Engineer: The binder covers a surface of a bacterial GAF domain-containing protein where a helix, strands and loops present hydrophobic side chains among polar and acidic ones.

The target sequence is MQKNFTDSSFFALNRLIDVIYRDEEDVGDILFFIVSLATEVMGARGSTIRILEQGTFHLKLASSYGLTKAYLNSGAIDFGKSVTEILAGDIIVINDFENDSRIQNLNAARKEGVRSVIGLPFTVNDTTYTILRVYFGTKKVPSQDEIQFLNSLGKLSCLAIERAAIGHMRIAPTN

The starting minibinder, 78 residues long, is MSRAEQYLNTPKFRRLKRAFKRYARTGRFSMEKVEELASEVAKEYKEQNREEVEAYGATQEDLRQALLAFYLSDEDDQ

Predicted complex (target, then binder):
């Protein structure tokens, strides 16, 4: 029998912290590990991490797990494509896509088998902005412990991205 | 104070104004870029909060001008 959520999330967070602490993985691998853990521990259908490209209003897909490219490219559930969601900083929960007017393309969601989403925006130092989205195949009302776990993952993703940007500044950016 | 002005000073919209100002200032955006950002944020915010914004009689232009005015102000963004 699977251990309770508290044990699973604690184990996942410790694994992630150890991976980050060793600092032997590039940021892309760390972000993929994060979306994989979010999906597994939450019993979700899939997850994404998007980042706000510095100096722009564009949310770039940084990592995903469990979702098809067709869905990821459809814009169907990406009601939070807007920079506004990230800047507002509010957690967004859609418990049921069938009963929420914010969803943009319900048909794409039905085809993908996703029915609910939790979106969590994060920032560190007002320079790195990310959003973690976790998609479920069923209706979802997240618990406090689940929100706390996802908050931890999102904060770690944001810090990992910022550290990579700082640590790799020797690679010359465009002008 | 009009109902639209009241909306622009709600805690929810003030949080957006502060985040907007911080992001644009930290990113050192040109004024042209700041105006683009304000336009996009005002548009998206109204789309995402249409009933609330309309109930106060606030327009997309009201939202945009409030973002720009706060960005240009010396107000504490805490």
């Amino acid at each position: 029998m699977q251990k309770n959520f508290t044990d699973s999330s604690f184990f996942a967070l410790n694994r992630l912290i150890d991976v980050i602490y060793r600092d032997e993985e590039d940021v892309g691998d760390i972000l993929f590990f994060i979306v994989s853990l979010a999906t597994e521990v939450m019993g979700a259908r899939g997850s994404t991490i998007r980042i706000l490209e510095q100096g722009t209003f564009h949310l770039k897909l940084a990592s995903s797990y469990g979702l098809t490219k067709a869905y990821l490219n459809s814009g169907a559930i990406d009601f939070g494509k807007s920079v506004t969601e990230i800047l507002a900083g509010d957690i967004i929960v859609i418990n049921d896509f069938e009963n929420d007017s914010r969803i943009q393309n319900l048909n794409a969601a039905r085809k993908e088998g996703v029915r609910s989403v939790i979106g969590l925006p994060f920032t560190v130092n007002d320079t790195t902005y990310t959003i973690l989205r976790v998609y479920f195949g069923t209706k979802k009302v997240p618990s406090q412990d689940e929100i706390q776990f996802l908050n931890s993952l999102g904060k770690l993703s944001c810090l990992a991205i910022e550290r990579a940007a700082i640590g790799h500044m020797r690679i010359a950016p465009t002008n | 104070m009009s109902r639209a002005e009241q909306y622009l000073n709600t805690p929810k919209f003030r949080r957006l104004k502060r985040a907007f100002k911080r992001y644009a200032r930290t990113g050192r955006f040109s004024m042209e870029k700041v105006e683009e950002l304000a336009s996009e944020v005002a548009k998206e915010y109204k789309e995402q909060n249409r009933e609330e914004v309309e109930a106060y009689g606030a327009t997309q232009e009201d939202l945009r001008q409030a973002l720009l005015a706060f960005y240009l102000s010396d107000e504490d963004d805490q």

How do they meet?

Analyst: Mainly through the binder's second and third helices, which lie against target F57, T84 and L87 and form salt bridges to target D90 and D126. All structures and binding effects here are computed, not measured.

Engineer: Each trial alters the best binder so far, the reference. What does Y45I do, replacing a third-helix tyrosine that grazes target T84?

Analyst: Predicted affinity is about level, so the reference stays. I45 has no steady contact. Binder R15, L16 and Y23 gain packing, while binder F29 loses target F57, changes that may offset each other.

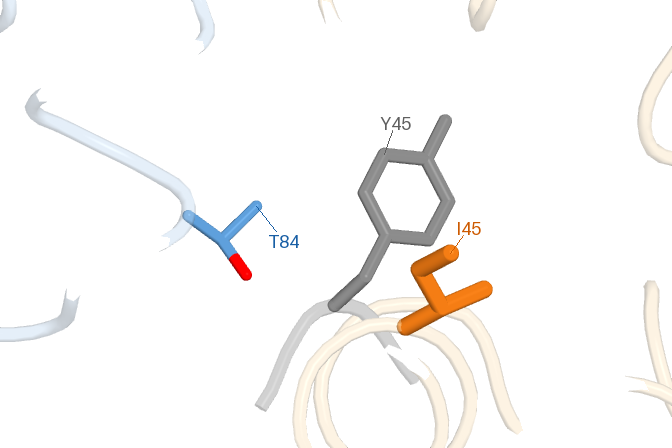
Y45I beside target T84, with the old side chain gray, the new one orange and target residues blue. Here and below, any dashes link polar atoms that lie close in one sampled model; the text goes by what most predictions agree on, which may be fewer bonds.

Engineer: And R22Q with F29D? In the second helix, R22 forms a salt bridge with target D126, while loop residue F29 rests on target G55 and F57.

Analyst: Predicted binding is weaker, with no reliable pose. Losing either the charge pair or the aromatic packing could be responsible.

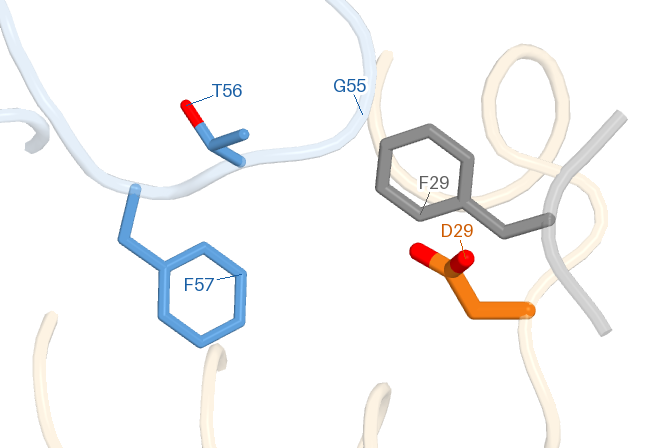
F29D with target G55, T56 and F57.

Engineer: Y23V shrinks a second-helix residue that touches target L52, L87 and Y129 and hydrogen-bonds to the T56 backbone. What happens?

Analyst: The prediction is essentially unchanged, and tyrosine stays. Valine contacts target L52, F57 and Y129, while binder A19, F20 and A24 gain packing that may compensate for the missing ring.

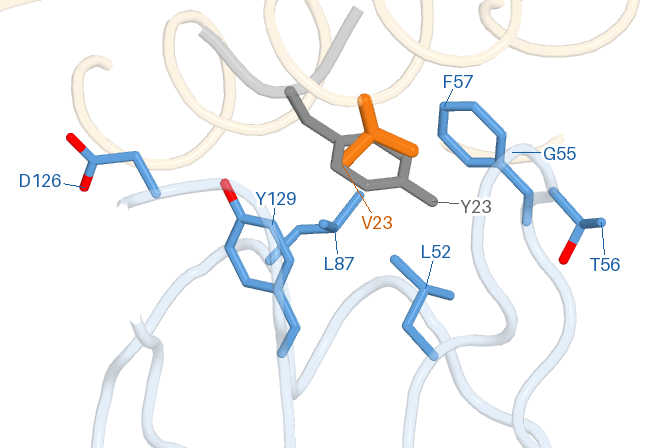
Y23V among target L52, F57, L87 and Y129.

Engineer: What about F29D with E44Q? Besides removing the ring against target G55 and F57, this alters a third-helix glutamate hydrogen-bonded to target S82 and T84.

Analyst: The pair comes out behind in the prediction, and its placement is uncertain. Both trials containing F29D lose ground, casting suspicion on aspartate there, but neither isolates it.

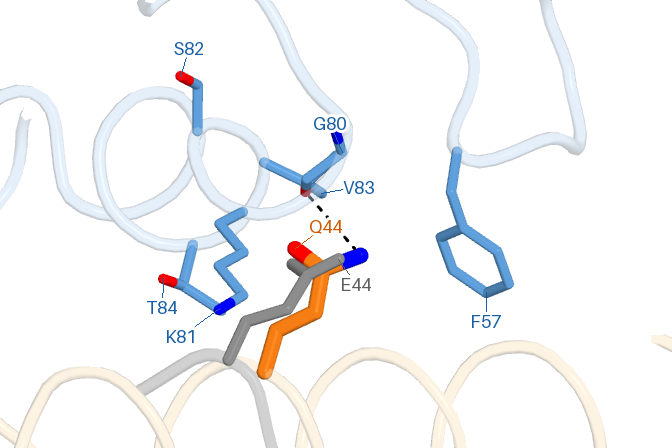
E44Q near target S82, V83 and T84.

Engineer: How does Y45S fare, given that tyrosine's light touch on target T84?

Analyst: Predicted affinity falls, and no dependable pose emerges. That faint contact explains little, but since isoleucine is tolerated, hydrophobic bulk may matter here.

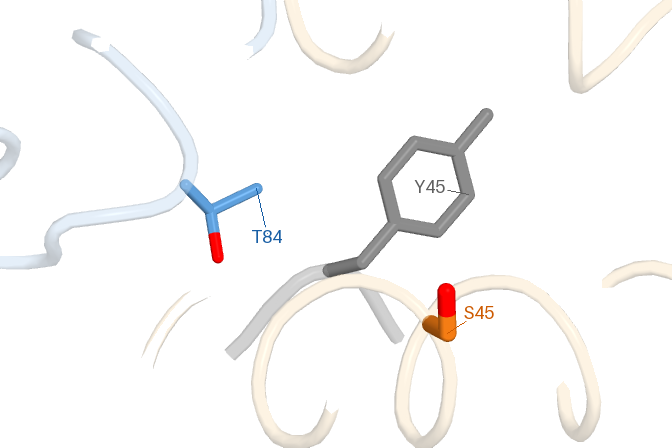
Y45S laid onto the reference pose, beside target T84.

Engineer: G27Q adds a side chain at the end of the second helix, where glycine has no steady target contact. What follows?

Analyst: Predicted affinity rises, and this becomes the reference. Glutamine hydrogen-bonds to target Q54 and the G55 backbone, so its amide probably helps by reaching polar groups on that loop.

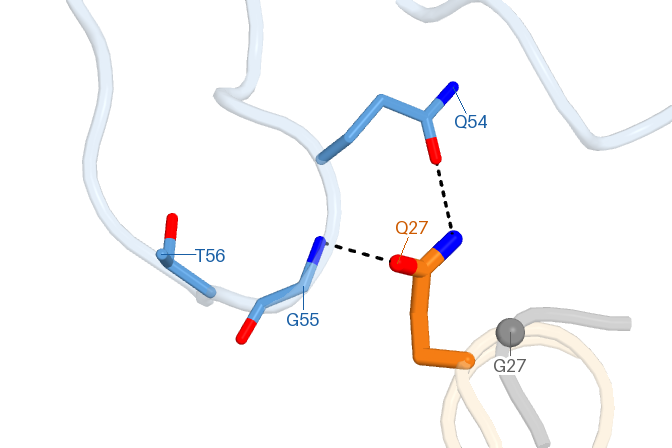
G27Q with target Q54, G55 and T56.

Engineer: Take K33A with V41A, both in the third helix. K33 hydrogen-bonds to the target's G55 backbone and leans on F57, while V41 brushes target V83, T84 and L87.

Analyst: Predicted affinity decreases, and the binder cannot be placed with confidence. Alanine cannot supply lysine's hydrogen bond and fills less space than valine, so either loss could count.

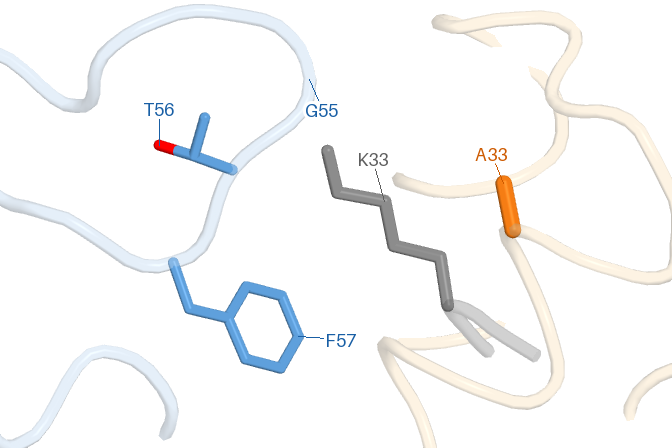
K33A near target G55, T56 and F57.

Engineer: What of Y23I with T26K, in the second helix? Y23 sits against target L52, L87 and Y129, and T26 only skims target D126 and T127.

Analyst: Predicted binding is far weaker, with no trustworthy pose to explain it. Valine is tolerated at binder position 23, so ring loss alone seems insufficient. Isoleucine's shape, the lysine or their combination may be the cause.

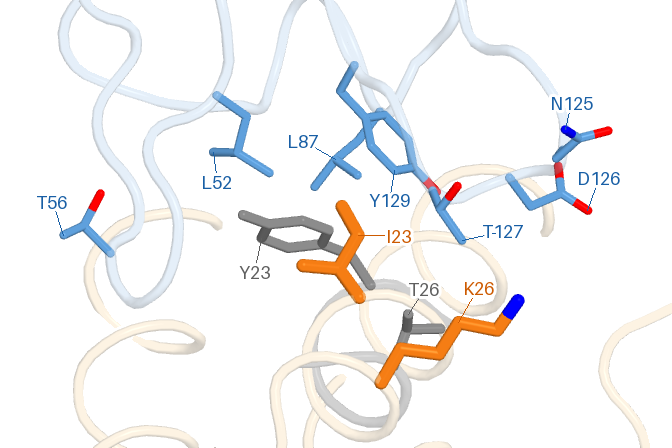
Y23I and T26K among target L52, L87, D126, T127 and Y129.

Engineer: Q27Y replaces the glutamine bonded to target Q54 and the G55 backbone. How does it compare?

Analyst: It comes out behind in the prediction. Tyrosine packs against both residues and still bonds to Q54, but the G55 backbone bond shifts to binder Y23. A flexible amide may fit this loop better than a rigid ring.

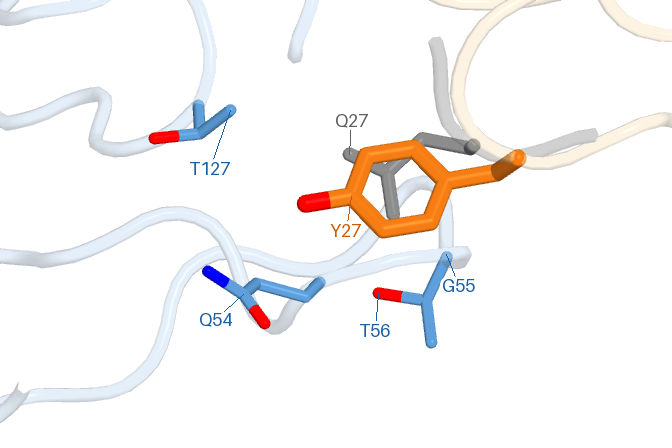
Q27Y beside target Q54, G55 and T56.

Engineer: And E40L with Q48M, along the third helix? E40 lies against target F57, and Q48 hardly reaches target T84.

Analyst: Predicted affinity increases greatly, and both replacements enter the reference. L40 keeps the contact with target F57, while M48 settles against target T84 and E85. Leucine plausibly suits an aromatic neighbour better than a carboxylate does, and methionine adds packing, though this trial cannot divide the credit.

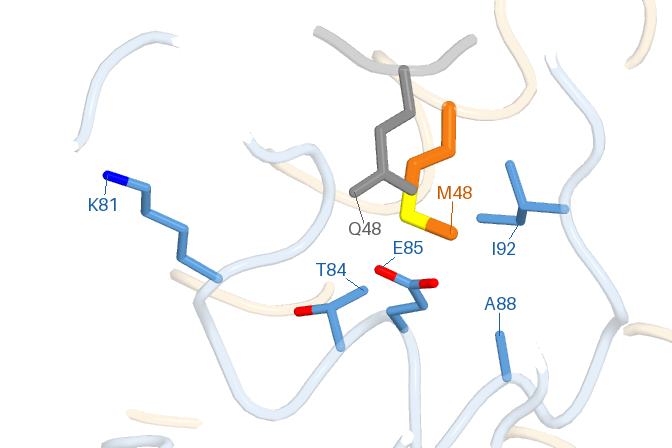
Q48M with target T84, E85 and A88.

Engineer: R22K with M48A changes the arginine paired with target D126 and the methionine on target T84 and E85. What is the result?

Analyst: Predicted affinity falls. K22 touches target D126 without the salt bridge, and A48 merely grazes target R102. Keeping the charge apparently does not preserve the pairing, but the lost methionine packing could matter as much.

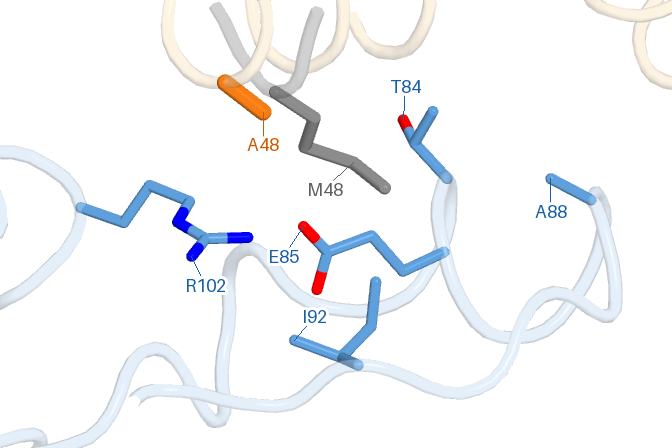
M48A near target T84, E85 and R102.

Engineer: Consider K12A with N49Y. K12, in the second helix, scarcely touches target D90, and loop residue N49 has no steady contact.

Analyst: Predicted binding is stronger, so both carry forward into the reference. Y49 hydrogen-bonds to target D90, while A12 makes no lasting contact. Tyrosine's longer reach is a likely reason, although alanine could also help by favoring the helix.

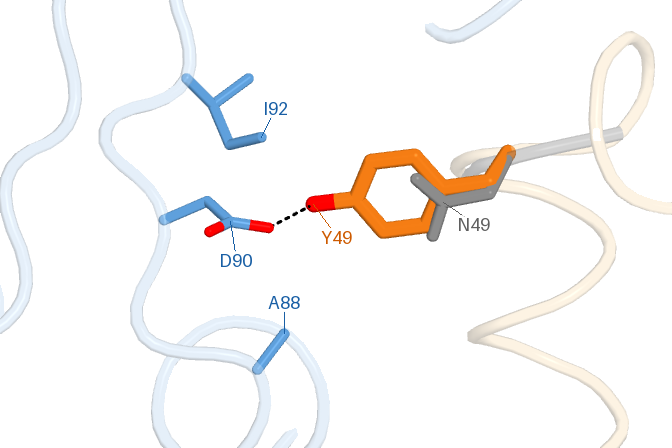
N49Y with target A88, D90 and I92.

Engineer: What does A19N do, where the second-helix alanine rests on target L87?

Analyst: Predicted affinity holds about steady, and the reference is unchanged. Asparagine bonds to the target's L87 backbone and packs against L87 and Y129. The cost of taking an amide out of water may cancel those gains.

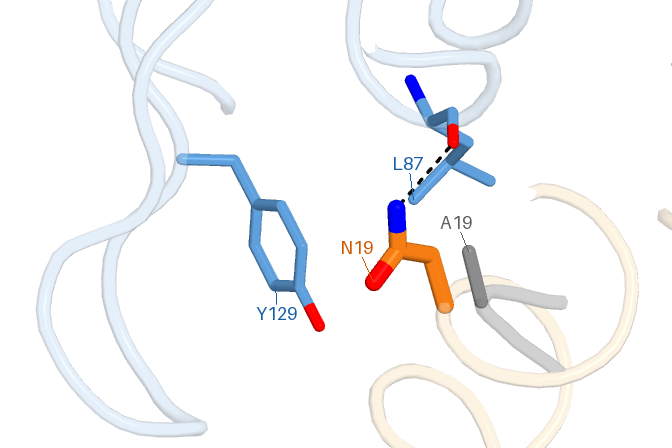
A19N beside target L87 and Y129.

Engineer: And R15K, at the second helix's salt bridge to target D90?

Analyst: The two are roughly tied in the prediction, so arginine remains. Lysine keeps the bridge and adds packing and a backbone hydrogen bond at target G89. Either positive side chain seems to serve.

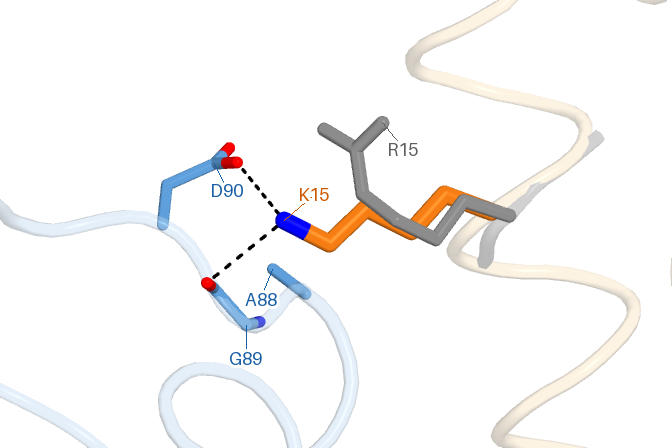
R15K with target A88, G89 and D90.

Engineer: How about K17L with Y23W? K17, in the second helix, has no steady contact, while Y23 touches target L52, L87 and Y129 and bonds to the T56 backbone.

Analyst: Predicted affinity decreases. L17 makes no steady contact either. Tryptophan adds target F57 and V83 but loses the backbone bond, and binder Q27, F29 and K33 each lose an interaction with the target loop. The larger ring may displace its neighbours, though K17L could contribute.

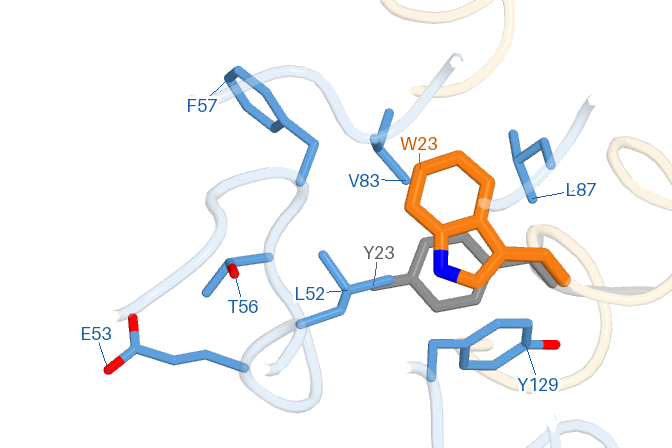
Y23W among target L52, F57, V83, L87 and Y129.

Engineer: V41L with Y49H changes the valine brushing target V83, T84 and L87 and the tyrosine bonded to target D90. Where does that land?

Analyst: It comes out behind in the prediction. Leucine packs against target T84 and L87, but histidine barely reaches D90, and binder E44 loses its bond to target S82. The lost hydrogen bonds may outweigh the added packing.

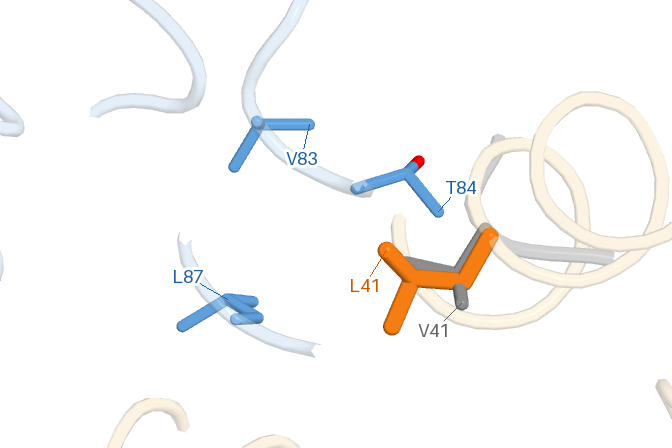
V41L beside target V83, T84 and L87.

Engineer: What about E36L with V41Y? E36, in the third helix, lies on target F57, and V41 lightly meets target V83, T84 and L87.

Analyst: Predicted affinity falls sharply, leaving no reliable pose. Tyrosine may be too bulky beside the target helix, but its effect cannot be separated from that of E36L.

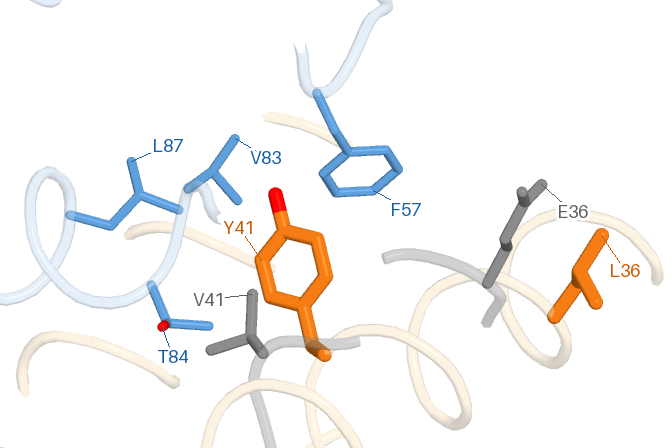
V41Y and E36L with target F57, V83, T84 and L87.

Engineer: Which design is best overall?

Analyst: The one carrying K12A, G27Q, E40L, Q48M and N49Y. Its predicted binding is far stronger than the starting design's, and its interface is modelled with confidence.

Its sequence is MSRAEQYLNTPAFRRLKRAFKRYARTQRFSMEKVEELASLVAKEYKEMYREEVEAYGATQEDLRQALLAFYLSDEDDQ

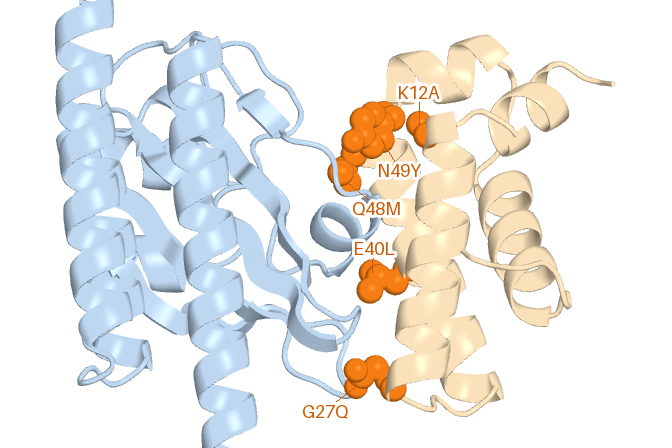
The final complex, with the target pale blue, the binder pale orange and side chains that differ from the start as orange spheres.

Engineer: So what does this target want from a binder?

Analyst: The predictions favor hydrophobic packing bordered by polar contacts. Binder F29, L37 and L40 cover target F57, helped by K33 and E36. Binder L16, A19 and Y23 cover target L87, while binder Y45 and M48 lie against target T84. Valine also serves at binder position 23, and isoleucine at 45.

Around that packing, they favor glutamine at 27 for the target's Q54 and G55, tyrosine at 49 and a positive charge at 15 for target D90. The best design also retains arginine at 22 for target D126 and glutamate at 44 for target S82 and T84.

They disfavor serine at 45 and tyrosine at 27. On the less certain evidence of paired replacements, they also argue against aspartate at 29, tryptophan at 23, isoleucine at 23 together with lysine at 26, alanine at 33 or 48, and making valine 41 smaller or larger.